The target is a bacterial protein, or one domain of it, that resembles the C subunit of excinuclease ABC. The binder is a nanobody (VHH).

Target sequence: MSRSYDVYILASRYRGTLYVGVTNDLPRRIAEHKAGAADGFTKKYNIKILVHVEEYSSILEARTREHVLKRWRRDWKIALIEKLNPDWRDLSNDL

Starting nanobody: EVQLVESGGGLVQPGGSLRLSCAASGFLLPYRIMSWVRQAPGKGLEWIGRIGTFGTTNYNPSLESLVTISRDNSKNTLYLQMNSLRAEDTATYYCARGGGSYDGLRILADYWGQGTTVTVSS

The two are predicted to dock like this:
């Protein structure tokens, strides 16, 4: 049931390679990434740790935010992640 | 498991103030849209407002001047501050995970607390 939209950031490891995505079914999408079934880039670089999530009620807001984050400097994304998740814990089991 | 436990309800005189709490467990509250909803006796659900990941709040326009939603991320706790309470604010108050859009009669949330009852009476 699609009631909300999540903009998320995956990492390969602590301060590793980052991937920004958006979905209406975060548990399923993260499971796809962890299985290597979601995206060739995240599969190739082993980008599977969910380190940041932002929930939106509007697809327009979520896609706008996704586009903004994709263009952010790496150090800005790192600061954003560390504001709530300084240890870069995998959030997939806490959501 | 996800749990939401409301507290802070009770009897309050008209014109009084009250702060309700919602303790969340089983998830990280700052990453989720959280809402407050109330139900007066014999009435339907009424959306009060929401708070999002960045602390941005949106309120039911009819209640906006009377309520403030906040949270304490270190305590994984959501708050509803209510001021200038009236008899018509007598209701059971619920916190909910989700319910991120105000569309009148629709409140879409996946987890609800048990509610805490507020009675405004002299």
């Amino acid at each position: 049931m699609s009631r909300s939209y999540d903009v998320y950031i995956l990492a390969s490891r602590y301060r590793g390679t980052l991937y920004v995505g958006v979905t209406n079914d975060l548990p399923r999408r993260i499971a796809e990434h962890k299985a290597g079934a979601a995206d060739g880039f995240t599969k190739k670089y082993n980008i599977k740790i969910l380190v940041h999530v932002e929930e939106y009620s509007s697809i327009l807001e979520a896609r706008t935010r996704e586009h903004v984050l994709k263009r952010w400097r790496r150090d800005w994304k790192i600061a954003l992640i560390e504001k709530l998740n300084p240890d870069w814990r995998d959030l997939s089991n806490d959501l | 498991e996800v749990q939401l436990v409301e507290s802070g309800g009770g009897l309050v005189q008209p014109g009084g103030s009250l702060r309700l709490s919602c303790a969340a467990s089983g998830f990280l509250l700052p990453y989720r849209i959280m809402s407050w909803v109330r139900q007066a006796p014999g009435k339907g659900l009424e959306w009060i407002g929401r708070i999002g990941t960045f602390g941005t709040t949106n309120y039911n326009p009819s209640l906006e001047s009377l309520v403030t939603i906040s949270r304490d991320n270190s305590k994984n706790t959501l708050y509803l501050q209510m001021n200038s309470l009236r008899a018509e604010d007598t209701a059971t108050y619920y916190c909910a995970r989700g319910g991120g859009s105000y569309d009148g009669l629709r409140i879409l949330a996946d987890y609800w607390g048990q509610g805490t009852t507020v009675t405004v009476s002299s």

Numbering is sequential along each chain and follows no antibody scheme. The site centers on a target strand running from Val51 to Tyr56, which carries the acidic pair Glu54 and Glu55. Beside them, Val53 forms a hydrophobic patch with Leu84 from a helix and Leu91 from a loop. The starting nanobody meets this surface through CDR1 and CDR2.

All structures and binding effects described here come from computation, with no experiment behind them. Each mutant is built on and compared with the template, meaning the best design so far.

## Mutant 1: I33L

The predicted interaction between the target and the I33L variant is essentially unaffected. Ile33, in the binder's CDR1, makes a backbone hydrogen bond to target Glu55 and rests against Glu55 and Tyr56. Leucine keeps all of this and also reaches target Ser57, with no evident benefit. A main-chain bond can plausibly survive a swap between such similar side chains. The template keeps Ile33.

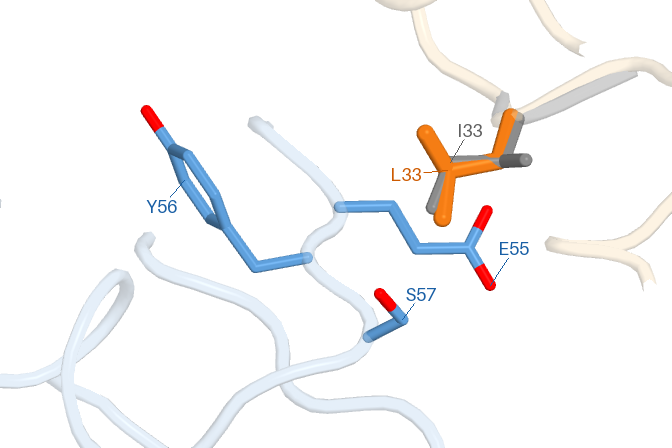
I33L beside target Glu55, Tyr56 and Ser57, with the old side chain in gray, the new one in orange and target residues in blue. These views use one predicted model apiece and draw its polar contacts as dashes; the text follows the consensus of the predictions, so the two can differ.

## Mutant 2: F54L

After F54L, the binder is predicted to hold on to the target more tightly than the template does. In CDR2, Phe54 lies against target Glu54, Arg65 and Leu80. Leucine retains only Glu54, while binder Leu108 in CDR3 picks up target Met1. The reduced local contact does not explain the gain, though a smaller side chain may let the nanobody settle differently. F54L is carried forward.

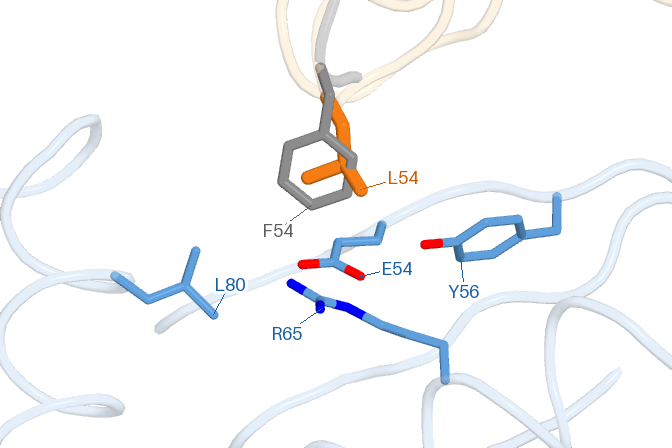
F54L with target Glu54, Tyr56, Arg65 and Leu80.

## Mutant 3: Y31F

Y31F yields a binder that is expected to grip the target less firmly than the template. Tyr31 of CDR1 sits on the target's patch of Val53, Leu84 and Leu91, and phenylalanine touches the same residues. The only chemical difference is the hydroxyl, which therefore seems to matter, although the contacts do not show how. Tyr31 stays.

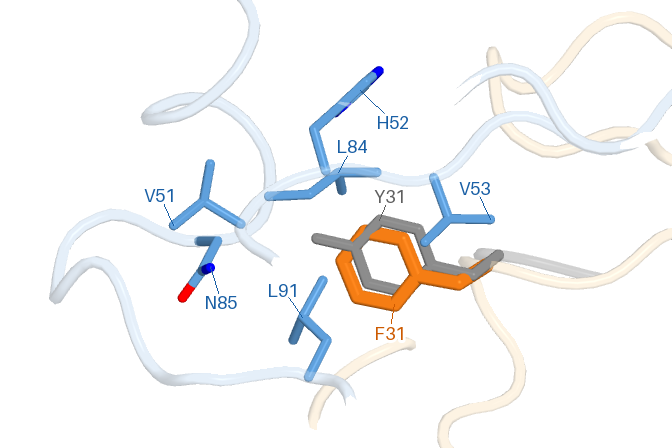
Y31F among target Val51, His52, Val53, Leu84, Asn85 and Leu91.

## Mutant 4: Y31F/T53S

For Y31F/T53S, the computed binding verdict is strongly unfavorable. Binder Phe31 again covers the hydrophobic patch. In CDR2, Ser53 keeps threonine's contact with target Glu54 and adds a hydrogen bond to the backbone of Glu55. The loss nonetheless exceeds that of Y31F alone, suggesting that threonine's methyl group is useful in this background, perhaps for shaping the loop. Neither edit is kept.

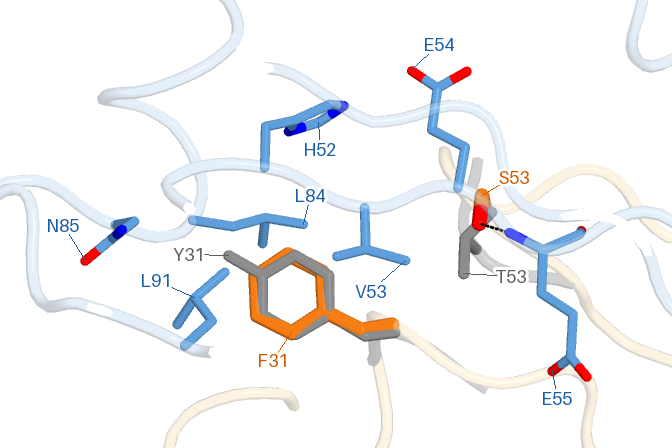
Y31F/T53S with target Val53, Glu54, Glu55, Leu84 and Leu91.

## Mutant 5: L28F/Y31M

L28F/Y31M: a much worse binder, by prediction. In the template's CDR1, Leu28 leans on target Asp94 and Tyr31 occupies the hydrophobic patch. The mutant cannot be placed reliably on the target, so its contacts are unknown. Both new residues are hydrophobic, which hints that this stretch also needs the right shape, but the two effects cannot be separated. The template stands.

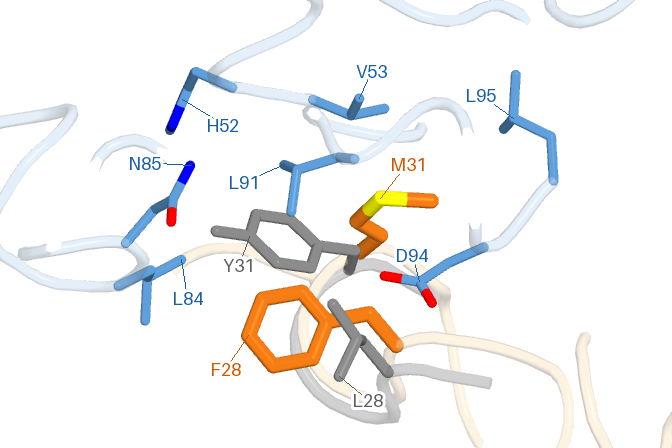
L28F/Y31M near target Val53, Leu84, Leu91, Asp94 and Leu95.

## Mutant 6: P30G/L105G

Introducing P30G/L105G is predicted to raise binding to the target. Pro30 in CDR1 rests on target Leu84, which glycine only grazes. Position 105 in CDR3 has no consistent contact before or after. Direct contacts thus offer no explanation, although glycine's backbone freedom might help either loop adopt a better fit. Both edits enter the template, and neither can be credited alone.

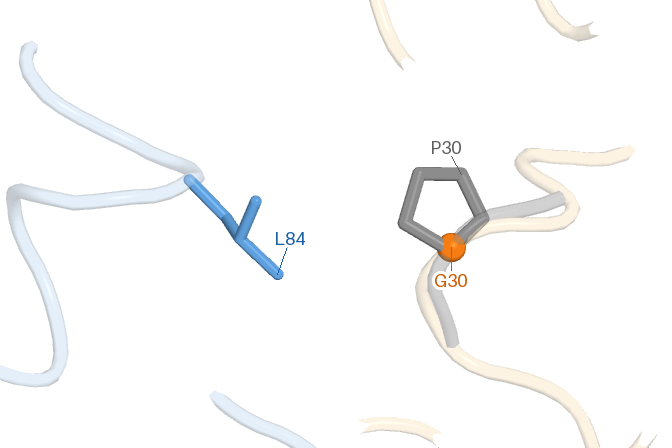
P30G next to target Leu84.

## Mutant 7: Y31Q/T53N

The modelled interaction between the target and the Y31Q/T53N variant suffers badly. In the updated template, binder Tyr31 reaches target Leu95 as well as Val53, Leu84 and Leu91, while binder Thr53 touches Glu54 and hydrogen-bonds to the Glu55 backbone. No dependable bound arrangement emerges for the mutant. A polar amide is probably a poor substitute for a ring on this patch, though Asn53 may share the blame. Both edits are dropped.

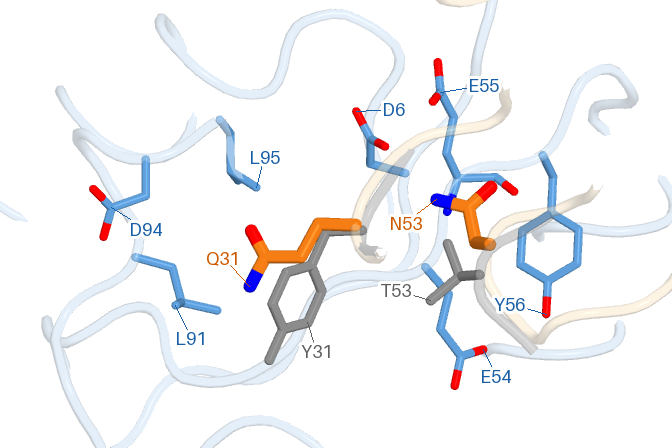
Y31Q/T53N laid onto the earlier design's pose, with target Glu54, Glu55, Leu91 and Leu95.

## Mutant 8: T53H/R97L

After T53H/R97L, the binder is expected to hold the target far more loosely than the template does. Binder Thr53 sits close against the target strand, whereas Arg97, at the base of CDR3, has no lasting contact with the target. The mutant's placement is too uncertain to read. Histidine could crowd the strand, or losing the arginine could unsettle CDR3 from within. The template is unchanged.

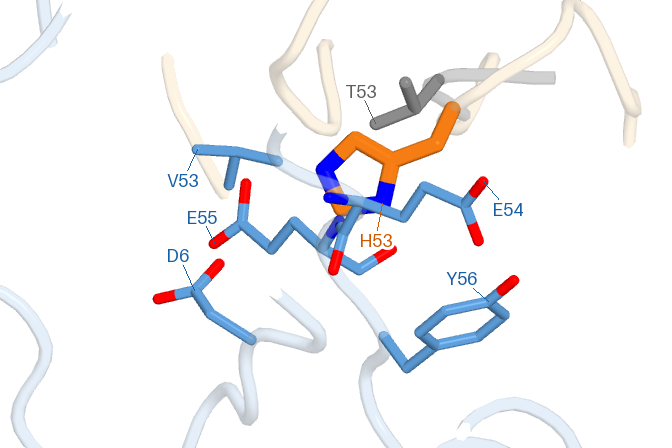
T53H laid onto the earlier design's pose, with target Asp6 and Val53 through Tyr56.

## Mutant 9: R32Y/T53H/R97W

R32Y/T53H/R97W yields a binder with a far weaker predicted grip than the template's. Arg32 in CDR1 forms a salt bridge with target Glu55, a charge pairing that tyrosine cannot supply. Binder Thr53 and Arg97 are replaced again, and again there is no trustworthy model of the complex. Because Mutant 8 fares poorly with Arg32 intact, this result does not establish what the salt bridge is worth. None of the edits is retained.

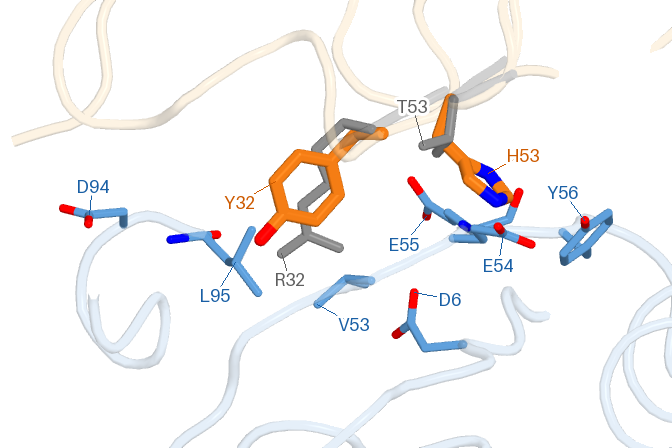
R32Y and T53H laid onto the earlier design's pose, with target Asp6, Glu54, Glu55 and Leu95.

## Mutant 10: Y31A/I33H

Looking at Y31A/I33H, the predicted effect on binding is highly unfavorable. Alanine removes the binder ring that spans the hydrophobic patch, and histidine puts a polar ring where Ile33 meets target Glu55 and Tyr56. The mutant finds no convincing position on the target. Given the cost of Y31F, losing the whole ring is a likely contributor, while the effect of His33 remains unresolved. The template keeps both original residues.

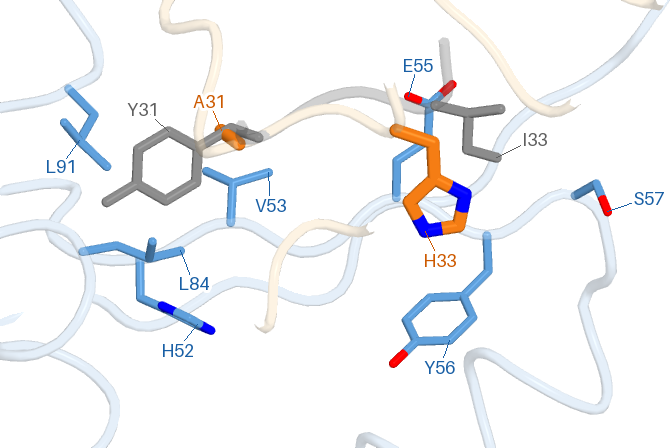
Y31A/I33H with target Val53, Glu55, Tyr56, Leu84 and Leu91.

## Mutant 11: R50K/G100L/Y102E

R50K/G100L/Y102E: a better binder, as computed. In CDR2, Arg50 hydrogen-bonds to target Ser57, which lysine merely brushes. In CDR3, neither Gly100 nor Tyr102 engages the target steadily. After the edits, Leu100 lightly touches Ser57, and Glu102 lies against target Ser58 and hydrogen-bonds to the backbone of Ile59.

Ile59 lies where a target loop gives way to a helix, and exposed backbone NH groups at such places suit a carboxylate. Glu102 is therefore a plausible source of the gain, but it is not tested alone. All three edits are carried forward.

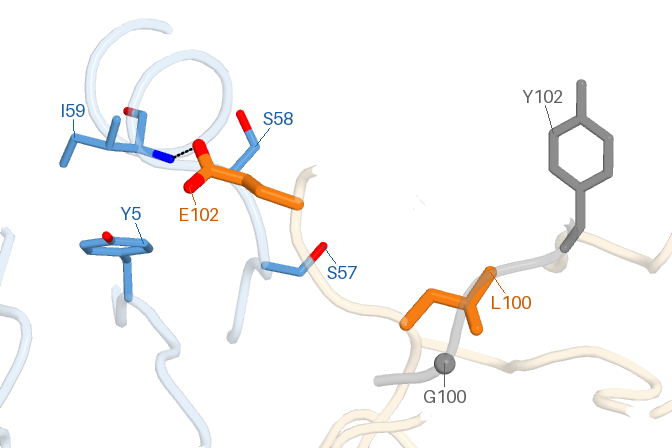
G100L and Y102E, with the old binder laid onto the new pose, beside target Tyr5, Ser57, Ser58 and Ile59.

## Mutant 12: L28N

Introducing L28N is expected to lower binding sharply. In the template, binder Leu28 both rests on target Asp94 and shares a backbone-to-backbone hydrogen bond with it. Asn28 makes no stable contact, and binder Phe27 and Tyr31 both lose touch with target Leu95. Asparagine has the same backbone groups, so the leucine side chain appears to hold this part of CDR1 in position against the target's C-terminal end. Leu28 stays.

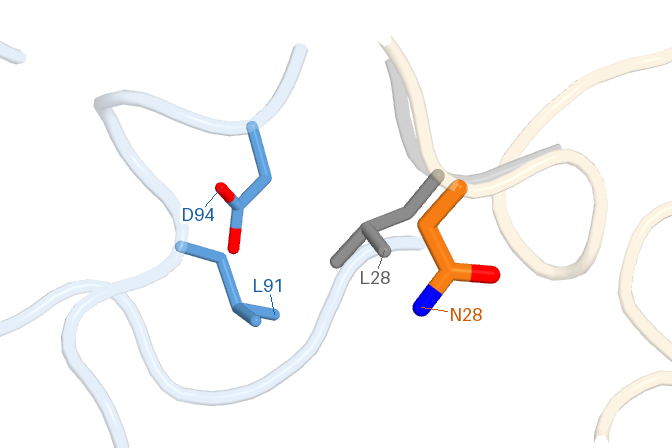
L28N with target Leu91 and Asp94.

## Mutant 13: G30A/K50A/L54M

The computed interaction between the target and the G30A/K50A/L54M variant is about the same as the template's. Binder Ala30 makes fuller contact with target Leu84, Ala50 gives up the faint touch on Ser57, and Met54 reaches Leu80 as well as Glu54. These positions may tolerate such changes, or gains and losses may cancel. The edits are not adopted.

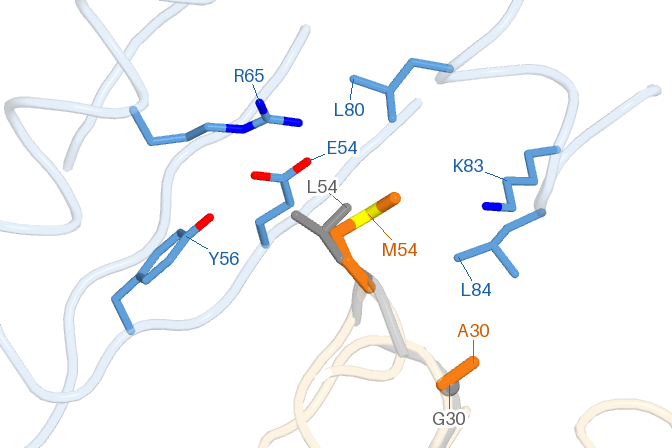
G30A and L54M with target Glu54, Arg65, Leu80 and Leu84.

## Mutant 14: Y31E/L54S

After Y31E/L54S, the binder's predicted hold on the target is much looser than the template's. Glutamate brings a charge to the position facing target Val53, Leu84, Leu91 and Leu95, and serine shortens the side chain that meets target Glu54. The complex cannot be modelled with confidence. Burying a carboxylate among hydrophobic residues is probably costly, though Ser54 may add to the loss. Neither edit is kept.

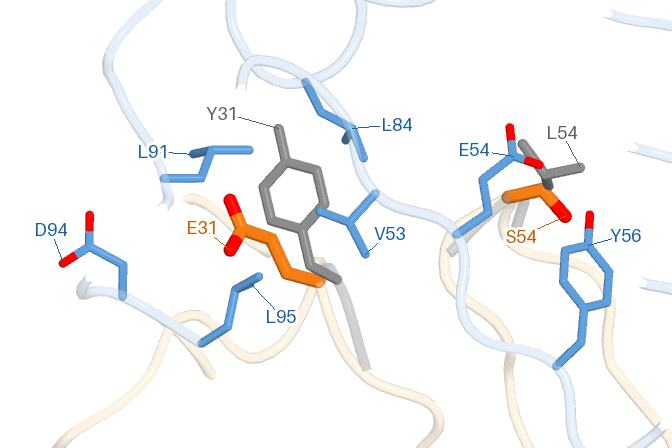
Y31E/L54S laid onto the earlier design's pose, with target Val53, Glu54, Leu84, Leu91 and Leu95.

## Mutant 15: L54T/E102S

L54T/E102S yields a binder that is modelled to grip less firmly than the template. Binder Thr54 still meets target Glu54. Ser102, however, loses the contact with target Ser58 and the hydrogen bond to Ile59, and only skims Ser57. Elsewhere, binder Asn73 gains target Leu84 while Phe27 leaves Leu95. Serine seems too short to do glutamate's job, although L54T may also contribute. The template remains as it is.

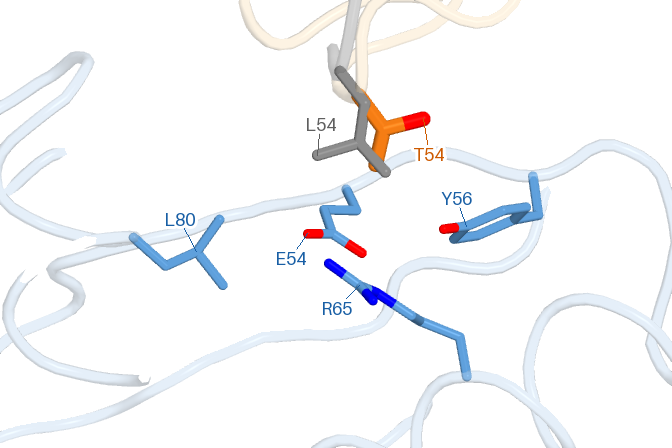
L54T with target Glu54, Tyr56, Arg65 and Leu80.

## Mutant 16: F27L/Y31M/L108Y

For F27L/Y31M/L108Y, the verdict on predicted binding is very unfavorable. Binder Leu27 loses phenylalanine's contact with target Leu95, Met31 retains only Leu91 of the patch, and the backbone bond between binder Leu28 and target Asp94 disappears. In CDR3, Tyr108 trades leucine's contact with target Ser2 for contact with Arg3 and a hydrogen bond to its backbone.

Other polar links appear too: salt bridges from binder Arg32 to target Asp6 and from binder Arg97 to target Glu55, and a hydrogen bond from binder Lys50 to target Ser57. They apparently cannot make up for what CDR1 loses. The edits are discarded.

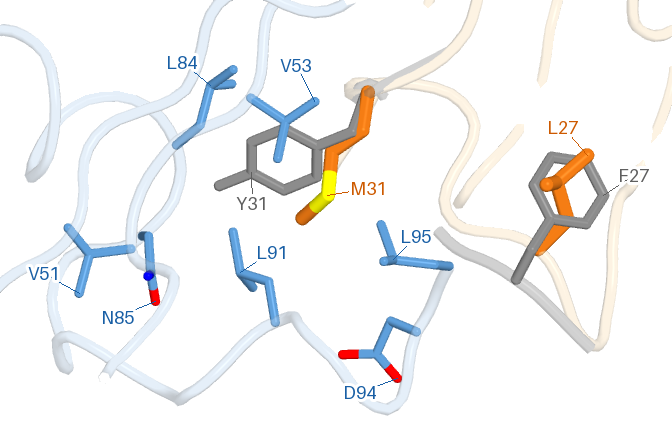
F27L and Y31M with target Val53, Leu84, Leu91, Asp94 and Leu95.

## The overall ranking

The best design is Mutant 11, which differs from the start by P30G/R50K/F54L/G100L/Y102E/L105G. It is predicted to bind far better than the starting nanobody, and its interface is modelled with moderate confidence.

Final sequence: EVQLVESGGGLVQPGGSLRLSCAASGFLLGYRIMSWVRQAPGKGLEWIGKIGTLGTTNYNPSLESLVTISRDNSKNTLYLQMNSLRAEDTATYYCARGGLSEDGGRILADYWGQGTTVTVSS

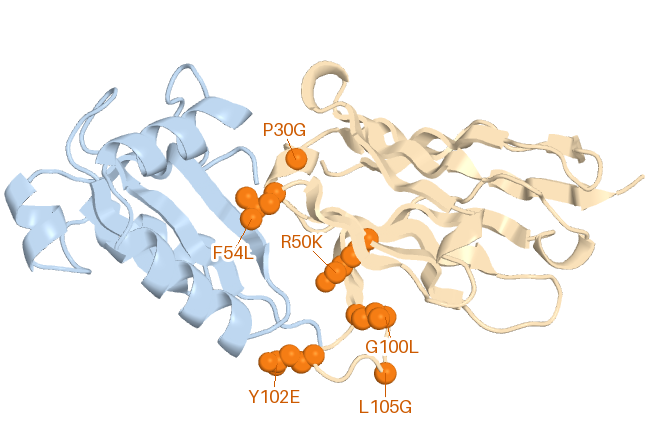
The whole final complex, with the target in pale blue, the binder in pale orange and side chains that differ from the start as orange spheres.

## What the target wants

The predictions favor a binder anchored through CDR1. Tyrosine at binder position 31 covers target Val53, Leu84, Leu91 and Leu95, and every mutant that replaces it fares worse, even with phenylalanine. Leucine at 28 appears to secure the backbone pairing with target Asp94, while the neighboring Phe27 rests on Leu95.

Along the target strand, the favored design has Arg32 pairing with target Glu55 and bonding to the Leu95 backbone, an aliphatic residue at 33 (isoleucine or leucine), and a compact threonine at 53. Leucine is preferred to phenylalanine at binder position 54. In CDR3, glutamate at 102 extends the interface to the backbone of target Ile59, and Leu108 meets target Ser2. The support for Glu102, like that for Lys50, Leu100 and the glycines at 30 and 105, comes only from combined edits.

The predictions argue against replacing binder Tyr31 or putting a polar residue such as asparagine at 28. Less directly, they also discourage changing Thr53 or shortening Glu102. Added contacts alone are a poor guide here, since new hydrogen bonds and salt bridges do not rescue predicted binding when the fit of CDR1 on the hydrophobic patch is disturbed.